# Mutating a minibinder against a PAS domain-containing protein

Target, from an alphaproteobacterial PAS domain-containing protein: MAQRFAFAYYPAFGALPDLGALNTYAKWWAGLVVRQGKPTRKSVSFTDLRGMHSRFTLCRVLEDNEDMVAHIVGEEVKALFKSYHAGKSLSFRKGTRIRELIDVSAIDQKRHLQKVTSGPSIALNRGRLTLINGRSIDVFALDFPLHPLPGEQPFVLTLYDFNIPPEDRGVPHSGLSAY

Starting binder, 75 residues: MSKKEQRKLMKKLQKKLRRLYERSNVPSWTEKQRKYFNIAFRILRKYRESGGKKPLSDKEIKKLEKGLDKFEKLI

Computed backbone of the complex, before any changes:
Amino acid sequence: MAQRFAFAYYPAFGALPDLGALNTYAKWWAGLVVRQGKPTRKSVSFTDLRGMHSRFTLCRVLEDNEDMVAHIVGEEVKALFKSYHAGKSLSFRKGTRIRELIDVSAIDQKRHLQKVTSGPSIALNRGRLTLINGRSIDVFALDFPLHPLPGEQPFVLTLYDFNIPPEDRGVPHSGLSAY
Amino acid sequence: MSKKEQRKLMKKLQKKLRRLYERSNVPSWTEKQRKYFNIAFRILRKYRESGGKKPLSDKEIKKLEKGLDKFEKLI
Repeated sequence: MAQRFAFAYYPAFGALPDLGALNTYAKWWAGLVVRQGKPTRKSVSFTDLRGMHSRFTLCRVLEDNEDMVAHIVGEEVKALFKSYHAGKSLSFRKGTRIRELIDVSAIDQKRHLQKVTSGPSIALNRGRLTLINGRSIDVFALDFPLHPLPGEQPFVLTLYDFNIPPEDRGVPHSGLSAY
Repeated sequence: MSKKEQRKLMKKLQKKLRRLYERSNVPSWTEKQRKYFNIAFRILRKYRESGGKKPLSDKEIKKLEKGLDKFEKLI
């Protein structure tokens, strides 16, 4: 139960629920789509992601949308997933496949990635994670598709919003959404 | 209209779409604003994805221009 994620998909210019701290980045993404049609990994300036430098991941989509593999993982995201894997010493780092981190079937991950990469749309991921210390937090993440450069697979940029209790130092506090 | 003329028009309309987007606030858009912007955006994107090799029909161009005009009146 604690590791399950719910997904919702939104066109770049569609109505969105209140995403709290992530609203600014949904607007930023829509602006990239306006300017470029299909943003690529080169479209993303990490200056544009100020305040999120530690709370993002960049993943490459594998062939046939089977899974994603991490290319860059922000430090606060690393800390979150260390706190999340009760009893396991798994790390979220360059080379990690996402299905190694979350309990999602190959079929469901493929369907998710097909939806994320099929157009200028974003995916909202919502989950409740149980930390190693037994406490639970809500995690919200936005997936932004990045169109492949020539000869490359697509990438997905993911920005995270989570609220972690103060006693779990090294993970930022953000607005907890009660969705 | 010639391919060259359409290409110039599409560049002009893309710049208009961008300016209207930047002079508005997408989280605050009404359903009508979203509708008209998306109509214009989808047609422009269709043209751009073809690399300008598939000309838009007169109906598509009119729909694009109408979408932008209606969106502009709502912001």

The target site includes a helix carrying Lys27, Ala30, Gly31, Val33, Val34 and Arg35, with loops supplying Phe13, Gly14, Ala15, Lys38 and Pro120. The binder meets it with two helices and their connecting loop. All structures and outcomes here come from computation, not from measurement.

Each round mutates the best design so far and is judged against it. Mutated residues always belong to the binder.

## The two helices and their anchors

Round 1. Arg18 lies against target Val34 and Arg35; Arg34 hydrogen-bonds to the backbone of target Phe13 and Gly14. Is Arg18→Ile/Arg34→Leu positive, negative or null for predicted affinity?

Result: Negative, most likely. No reliable binding pose emerges. Leucine's side chain cannot make those hydrogen bonds, though either mutation could be responsible.

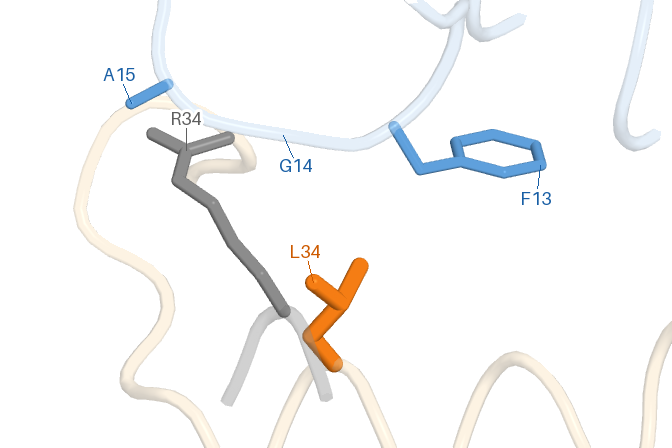
Arg34→Leu beside target Phe13, Gly14 and Ala15, with the old side chain gray, the new one orange and target residues blue. Throughout, dashed lines are the polar contacts of just the one model drawn; the text follows the consensus of the predictions, so the two can differ.

Round 2. Loop residue Trp29 touches target Phe13, while Arg45 rests on target Lys38 and Pro120. Would you expect Trp29→Leu/Arg45→Met to help engagement?

Result: No, it should hinder engagement greatly. The pose is uncertain, but losing a broad aromatic surface may outweigh any relief of repulsion from target Lys38.

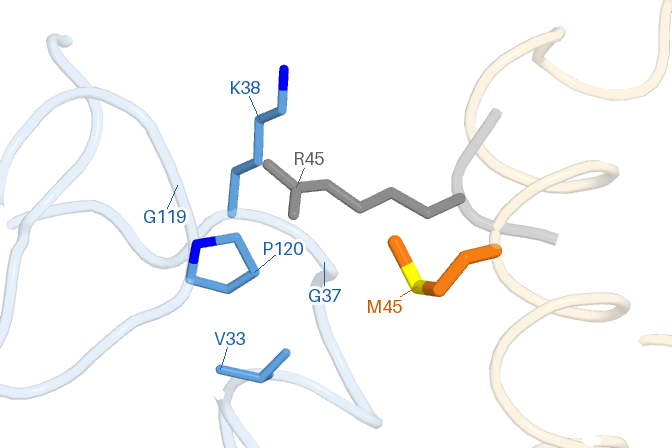
Arg45→Met near target Val33, Lys38 and Pro120.

Round 3. Arg18 sits beside target Arg35, and Arg34 covers target Gly14 and Ala15. Does Arg18→Ala/Arg34→Met weaken or strengthen predicted binding?

Result: It weakens it sharply, leaving no trustworthy model of the complex. Methionine is long but cannot donate side-chain hydrogen bonds, which may contribute.

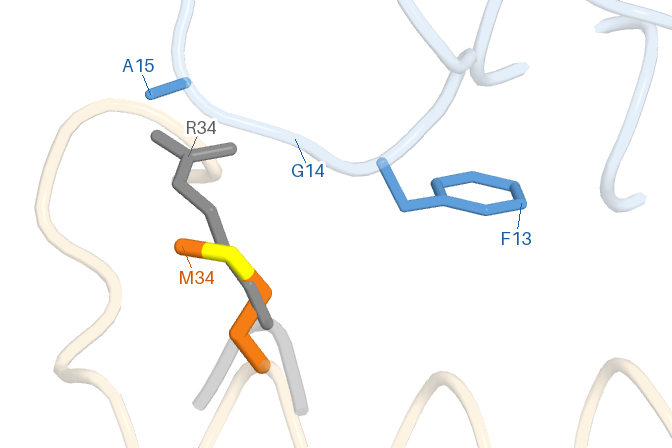
Arg34→Met beside target Phe13, Gly14 and Ala15.

Round 4. Tyr21 nestles among target Phe13, Ala30, Gly31 and Val34; Arg48 hydrogen-bonds to the backbone of target Gln36. In your opinion, does Tyr21→Met/Arg48→Asn push computed affinity up or down?

Result: Far down. Without a dependable pose, the lost ring and the shorter reach at binder position 48 both remain suspects.

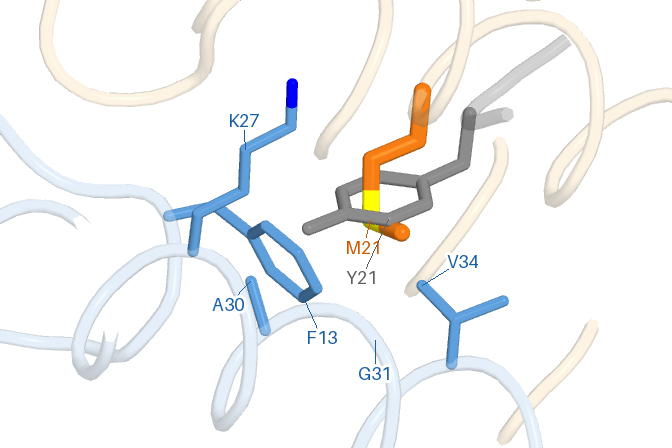
Tyr21→Met among target Phe13, Lys27, Ala30, Gly31 and Val34.

Round 5. On the second helix, Arg34 holds the target's Phe13 loop, and Phe41 meets target Phe13 and Val33. Can you tell whether Arg34→Val/Phe41→Ile compromises binding?

Result: Yes, predicted binding is badly compromised, and the binder's placement is unclear. Both replacements are shorter and beta-branched, which could cost contacts and helix stability.

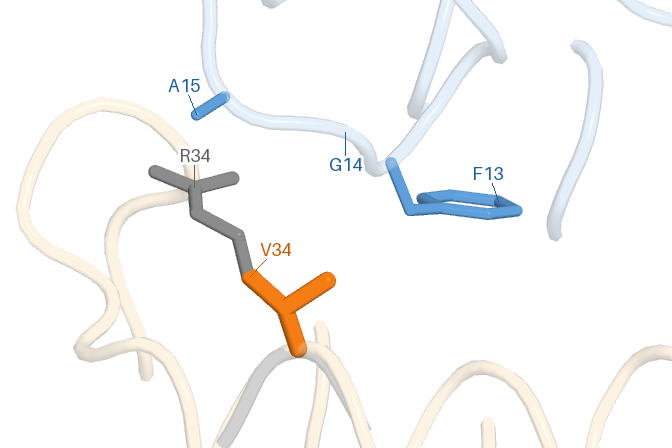
Arg34→Val, laid onto the earlier design's pose, beside target Phe13, Gly14 and Ala15.

Round 6. Phe41, against target Phe13 and Val33, now changes alone. True or false: Phe41→Met strengthens binding?

Result: False; modelled binding gets weaker, with no convincing pose. Hydrophobicity alone seems insufficient, suggesting that the flat, rigid ring matters.

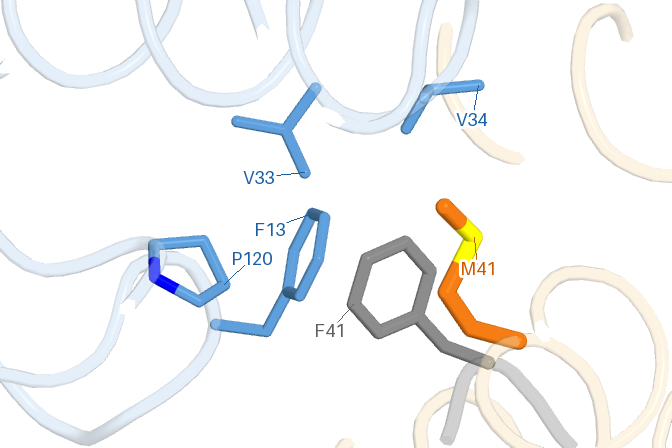
Phe41→Met near target Phe13, Val33, Val34 and Pro120.

## Along the target helix

Round 7. Besides packing its ring, first-helix Tyr21 hydrogen-bonds to the backbone of target Lys27 and Gly31. How would you rate Tyr21→Phe for predicted affinity: positive, negative or null?

Result: Positive, most likely, and the mutation is kept. Phe21 gives up the hydrogen bonds but still touches target Phe13, Ala30, Gly31 and Val34. Those bonds perhaps fail to repay the cost of stripping water from the hydroxyl.

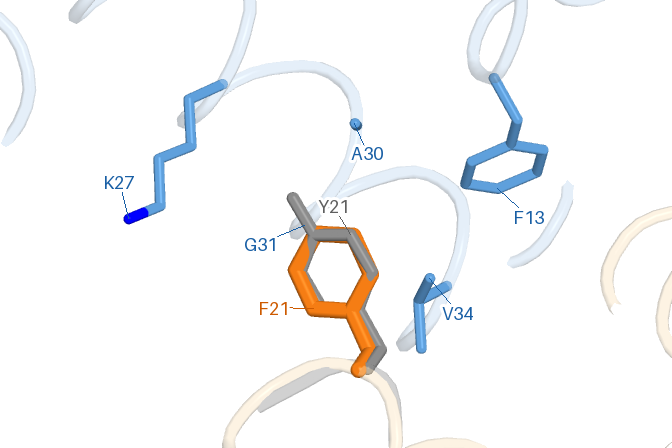
Tyr21→Phe among target Phe13, Lys27, Ala30, Gly31 and Val34.

Round 8. Arg18 leans on target Val34 and Arg35, and loop residue Asn25 hydrogen-bonds to target Lys27. Would you expect Arg18→Glu/Asn25→Asp to help engagement?

Result: Yes, it should help, and both mutations carry forward. Glu18 keeps the same neighbours, while Asp25 forms a salt bridge with target Lys27. Elsewhere, binder Phe41 gains target Val34 and Gly37. Acidic side chains plausibly suit this positively charged helix, though neither mutation can claim sole credit.

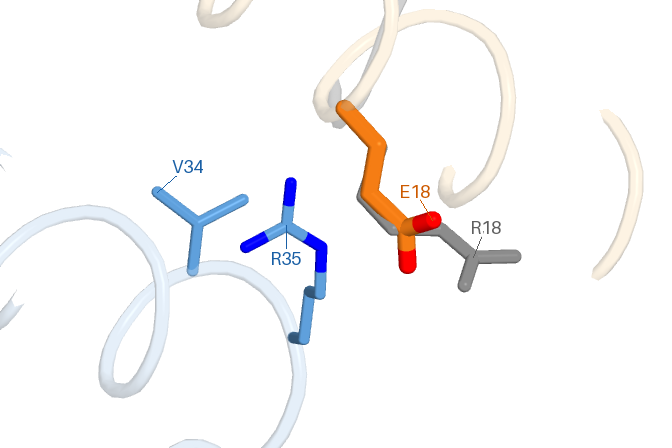
Arg18→Glu beside target Val34 and Arg35.

Round 9. Gln14 hydrogen-bonds to the backbone of target Val34; Glu31 has no lasting target contact. Does Gln14→Tyr/Glu31→Asp weaken or strengthen predicted binding?

Result: It weakens it. Tyr14 keeps the hydrogen bond, but binder Glu18, Phe41 and Arg48 lose target Arg35, Gly37 and Gln36, respectively. The bulky ring may shift this edge, or aspartate may destabilize the second helix.

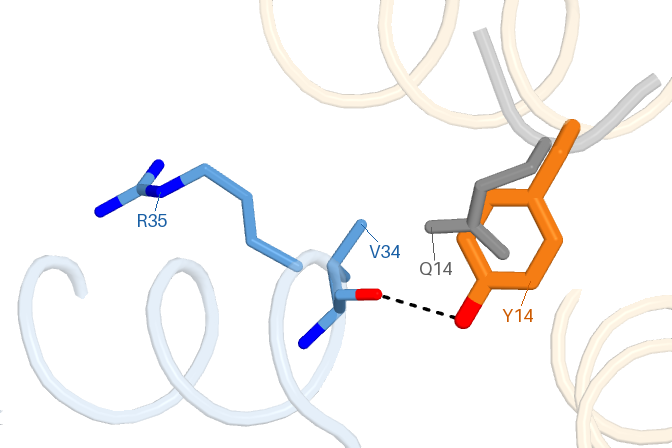
Gln14→Tyr beside target Val34 and Arg35.

## Around target Phe13 and the binder loop

Round 10. Asn38 touches target Phe13, and Phe41 now spans target Phe13, Val33, Val34 and Gly37. Which way do you think Asn38→Pro/Phe41→Met pushes computed affinity?

Result: Down. Pro38 still meets target Phe13, but Met41 reaches only the two valines. Methionine is already unfavorable alone in round 6, and proline may also strain the helix.

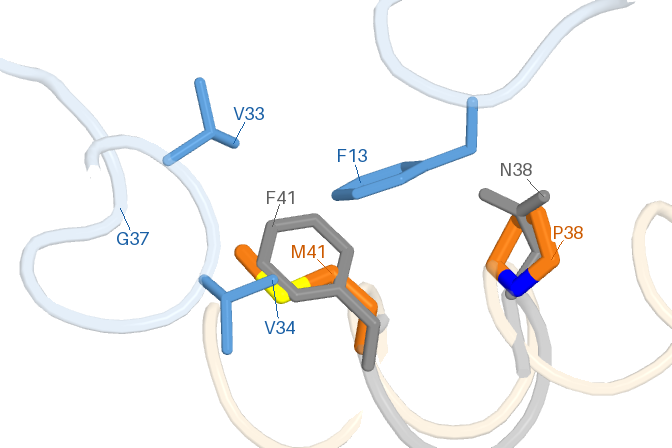
Asn38→Pro/Phe41→Met near target Phe13, Val33, Val34 and Gly37.

Round 11. Glu22 forms a salt bridge with target Arg35, while Phe37 lies across target Phe13 and Val34. Does Glu22→Asp/Phe37→Leu compromise binding?

Result: Yes, predicted binding suffers severely. Asp22 preserves the salt bridge, whereas Leu37 loses target Val34. That points toward the missing ring, although the pair is not separated.

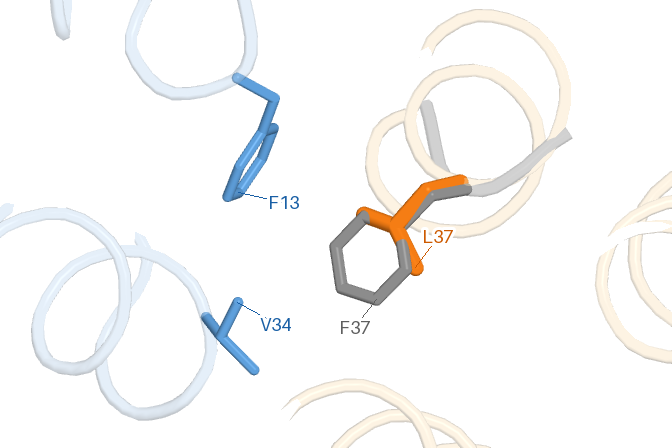
Phe37→Leu beside target Phe13 and Val34.

Round 12. Loop residue Pro27 makes no consistent target contact, and Asn38 rests on target Phe13. True or false: Pro27→Asn/Asn38→Glu strengthens binding?

Result: True, predicted binding improves, making this the best design so far. Asn27 lies against target Asn23 and hydrogen-bonds to its backbone. Binder Val26 gains target Phe13, which Glu38 only grazes. The new loop contacts are a plausible cause, but neither mutation is isolated.

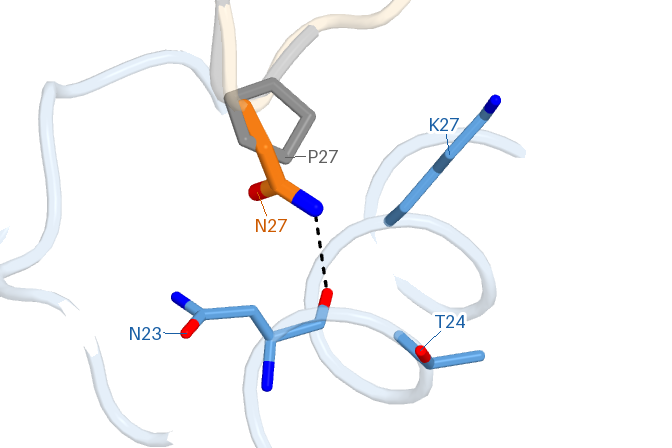
Pro27→Asn near target Asn23, Thr24 and Lys27.

Round 13. Arg34 bonds to the backbone of target Phe13 and Gly14; Phe41 contacts target Phe13 and Val33. Is Arg34→Lys/Phe41→Met positive, negative or null for predicted affinity?

Result: Strongly negative, most likely. Lys34 loses the backbone bonds, Met41 trades target Val33 for Val34, and binder Asp25 loses its salt bridge. Positive charge apparently cannot replace arginine's forked hydrogen-bonding group, though Met41 probably shares the blame.

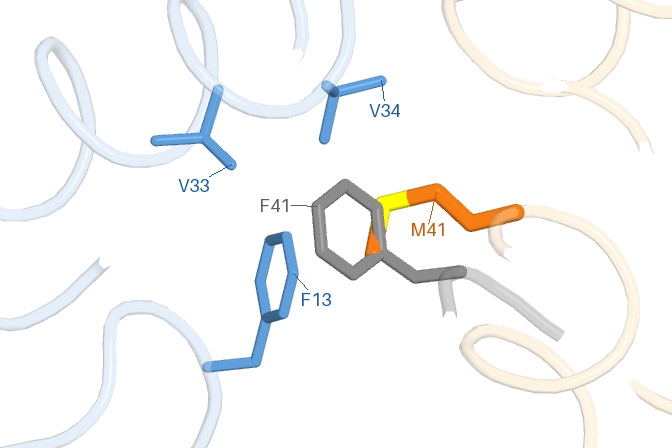
Phe41→Met beside target Phe13, Val33 and Val34.

## The rim of the second helix

Round 14. Glu38 skims target Phe13, while Arg48 touches target Gln36 and bonds to the backbone of target Arg35. Would you expect Glu38→Trp/Arg48→Tyr to help engagement?

Result: No, modelled engagement seems unaffected, and neither is kept. Trp38 settles on target Phe13, but Tyr48 finds no stable partner and binder Glu49 loses its salt bridge to target Lys38. Gains and losses may cancel.

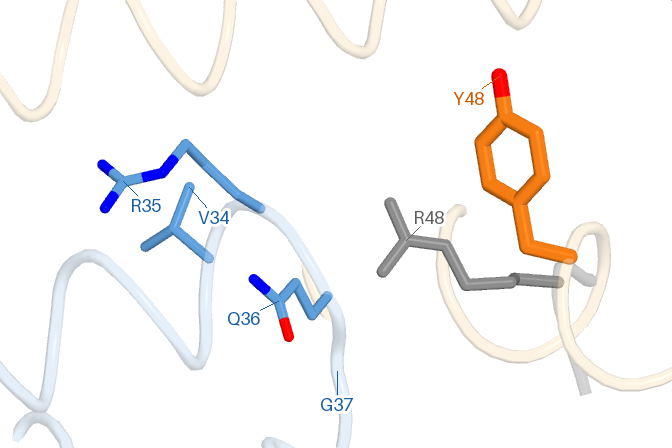
Arg48→Tyr near target Val34, Arg35, Gln36 and Gly37.

Round 15. Glu31 just brushes target Ala15. Does Glu31→Leu weaken or strengthen binding?

Result: Neither; predicted binding is steady, and Glu31 stays. Leu31 makes no persistent contact, suggesting that this position is peripheral.

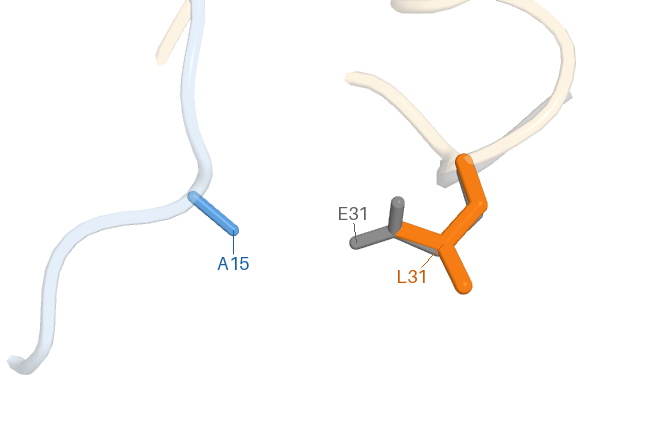
Glu31→Leu near target Ala15.

Round 16. Glu38 has only glancing contact with target Phe13. What is your view: does Glu38→Val move computed affinity up or down?

Result: Neither direction, it seems, so Glu38 stays. Val38 does sit against target Phe13, but that ring already has several binder partners, and another may add little.

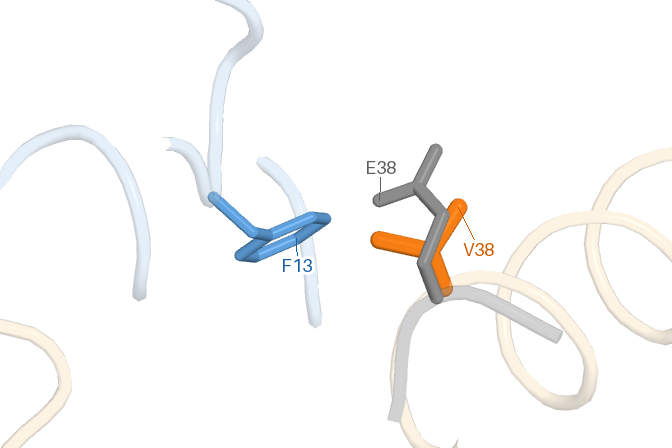
Glu38→Val beside target Phe13.

## The whole interface

The best design overall carries Arg18→Glu/Tyr21→Phe/Asn25→Asp/Pro27→Asn/Asn38→Glu. It is predicted to bind far better than the start, with a confidently modelled interface.

Its sequence: MSKKEQRKLMKKLQKKLERLFERSDVNSWTEKQRKYFEIAFRILRKYRESGGKKPLSDKEIKKLEKGLDKFEKLI

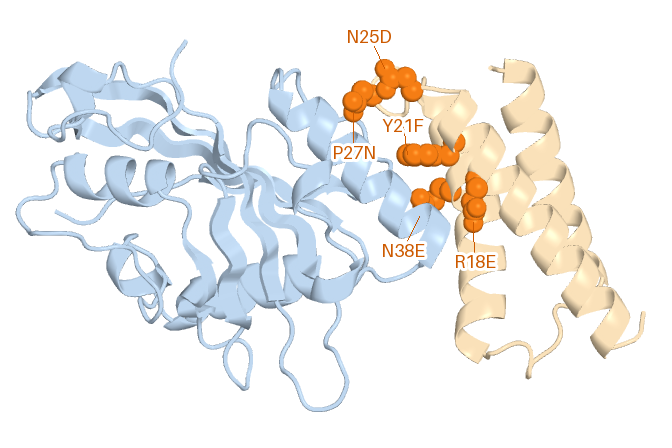
The final complex, with the target pale blue, the binder pale orange and side chains that differ from the start as orange spheres.

The predictions favor an aromatic core around target Phe13, Val33 and Val34: phenylalanine at binder positions 21, 37 and 41, with Trp29 alongside. Single mutations support positions 21 and 41; the evidence for 29 and 37 comes from pairs. Paired mutations also favor keeping binder Arg34 to hydrogen-bond the target's loop backbone.

Around this core, the models prefer acidic binder residues at 18 and 25, facing target Arg35 and Lys27, and binder Asn27 reaching the backbone of target Asn23. Binder positions 31 and 38 tolerate some variety. The predictions argue against swapping core rings for aliphatic chains or replacing binder Arg34 and, less certainly, against a bulky ring at 14 or proline within the second helix.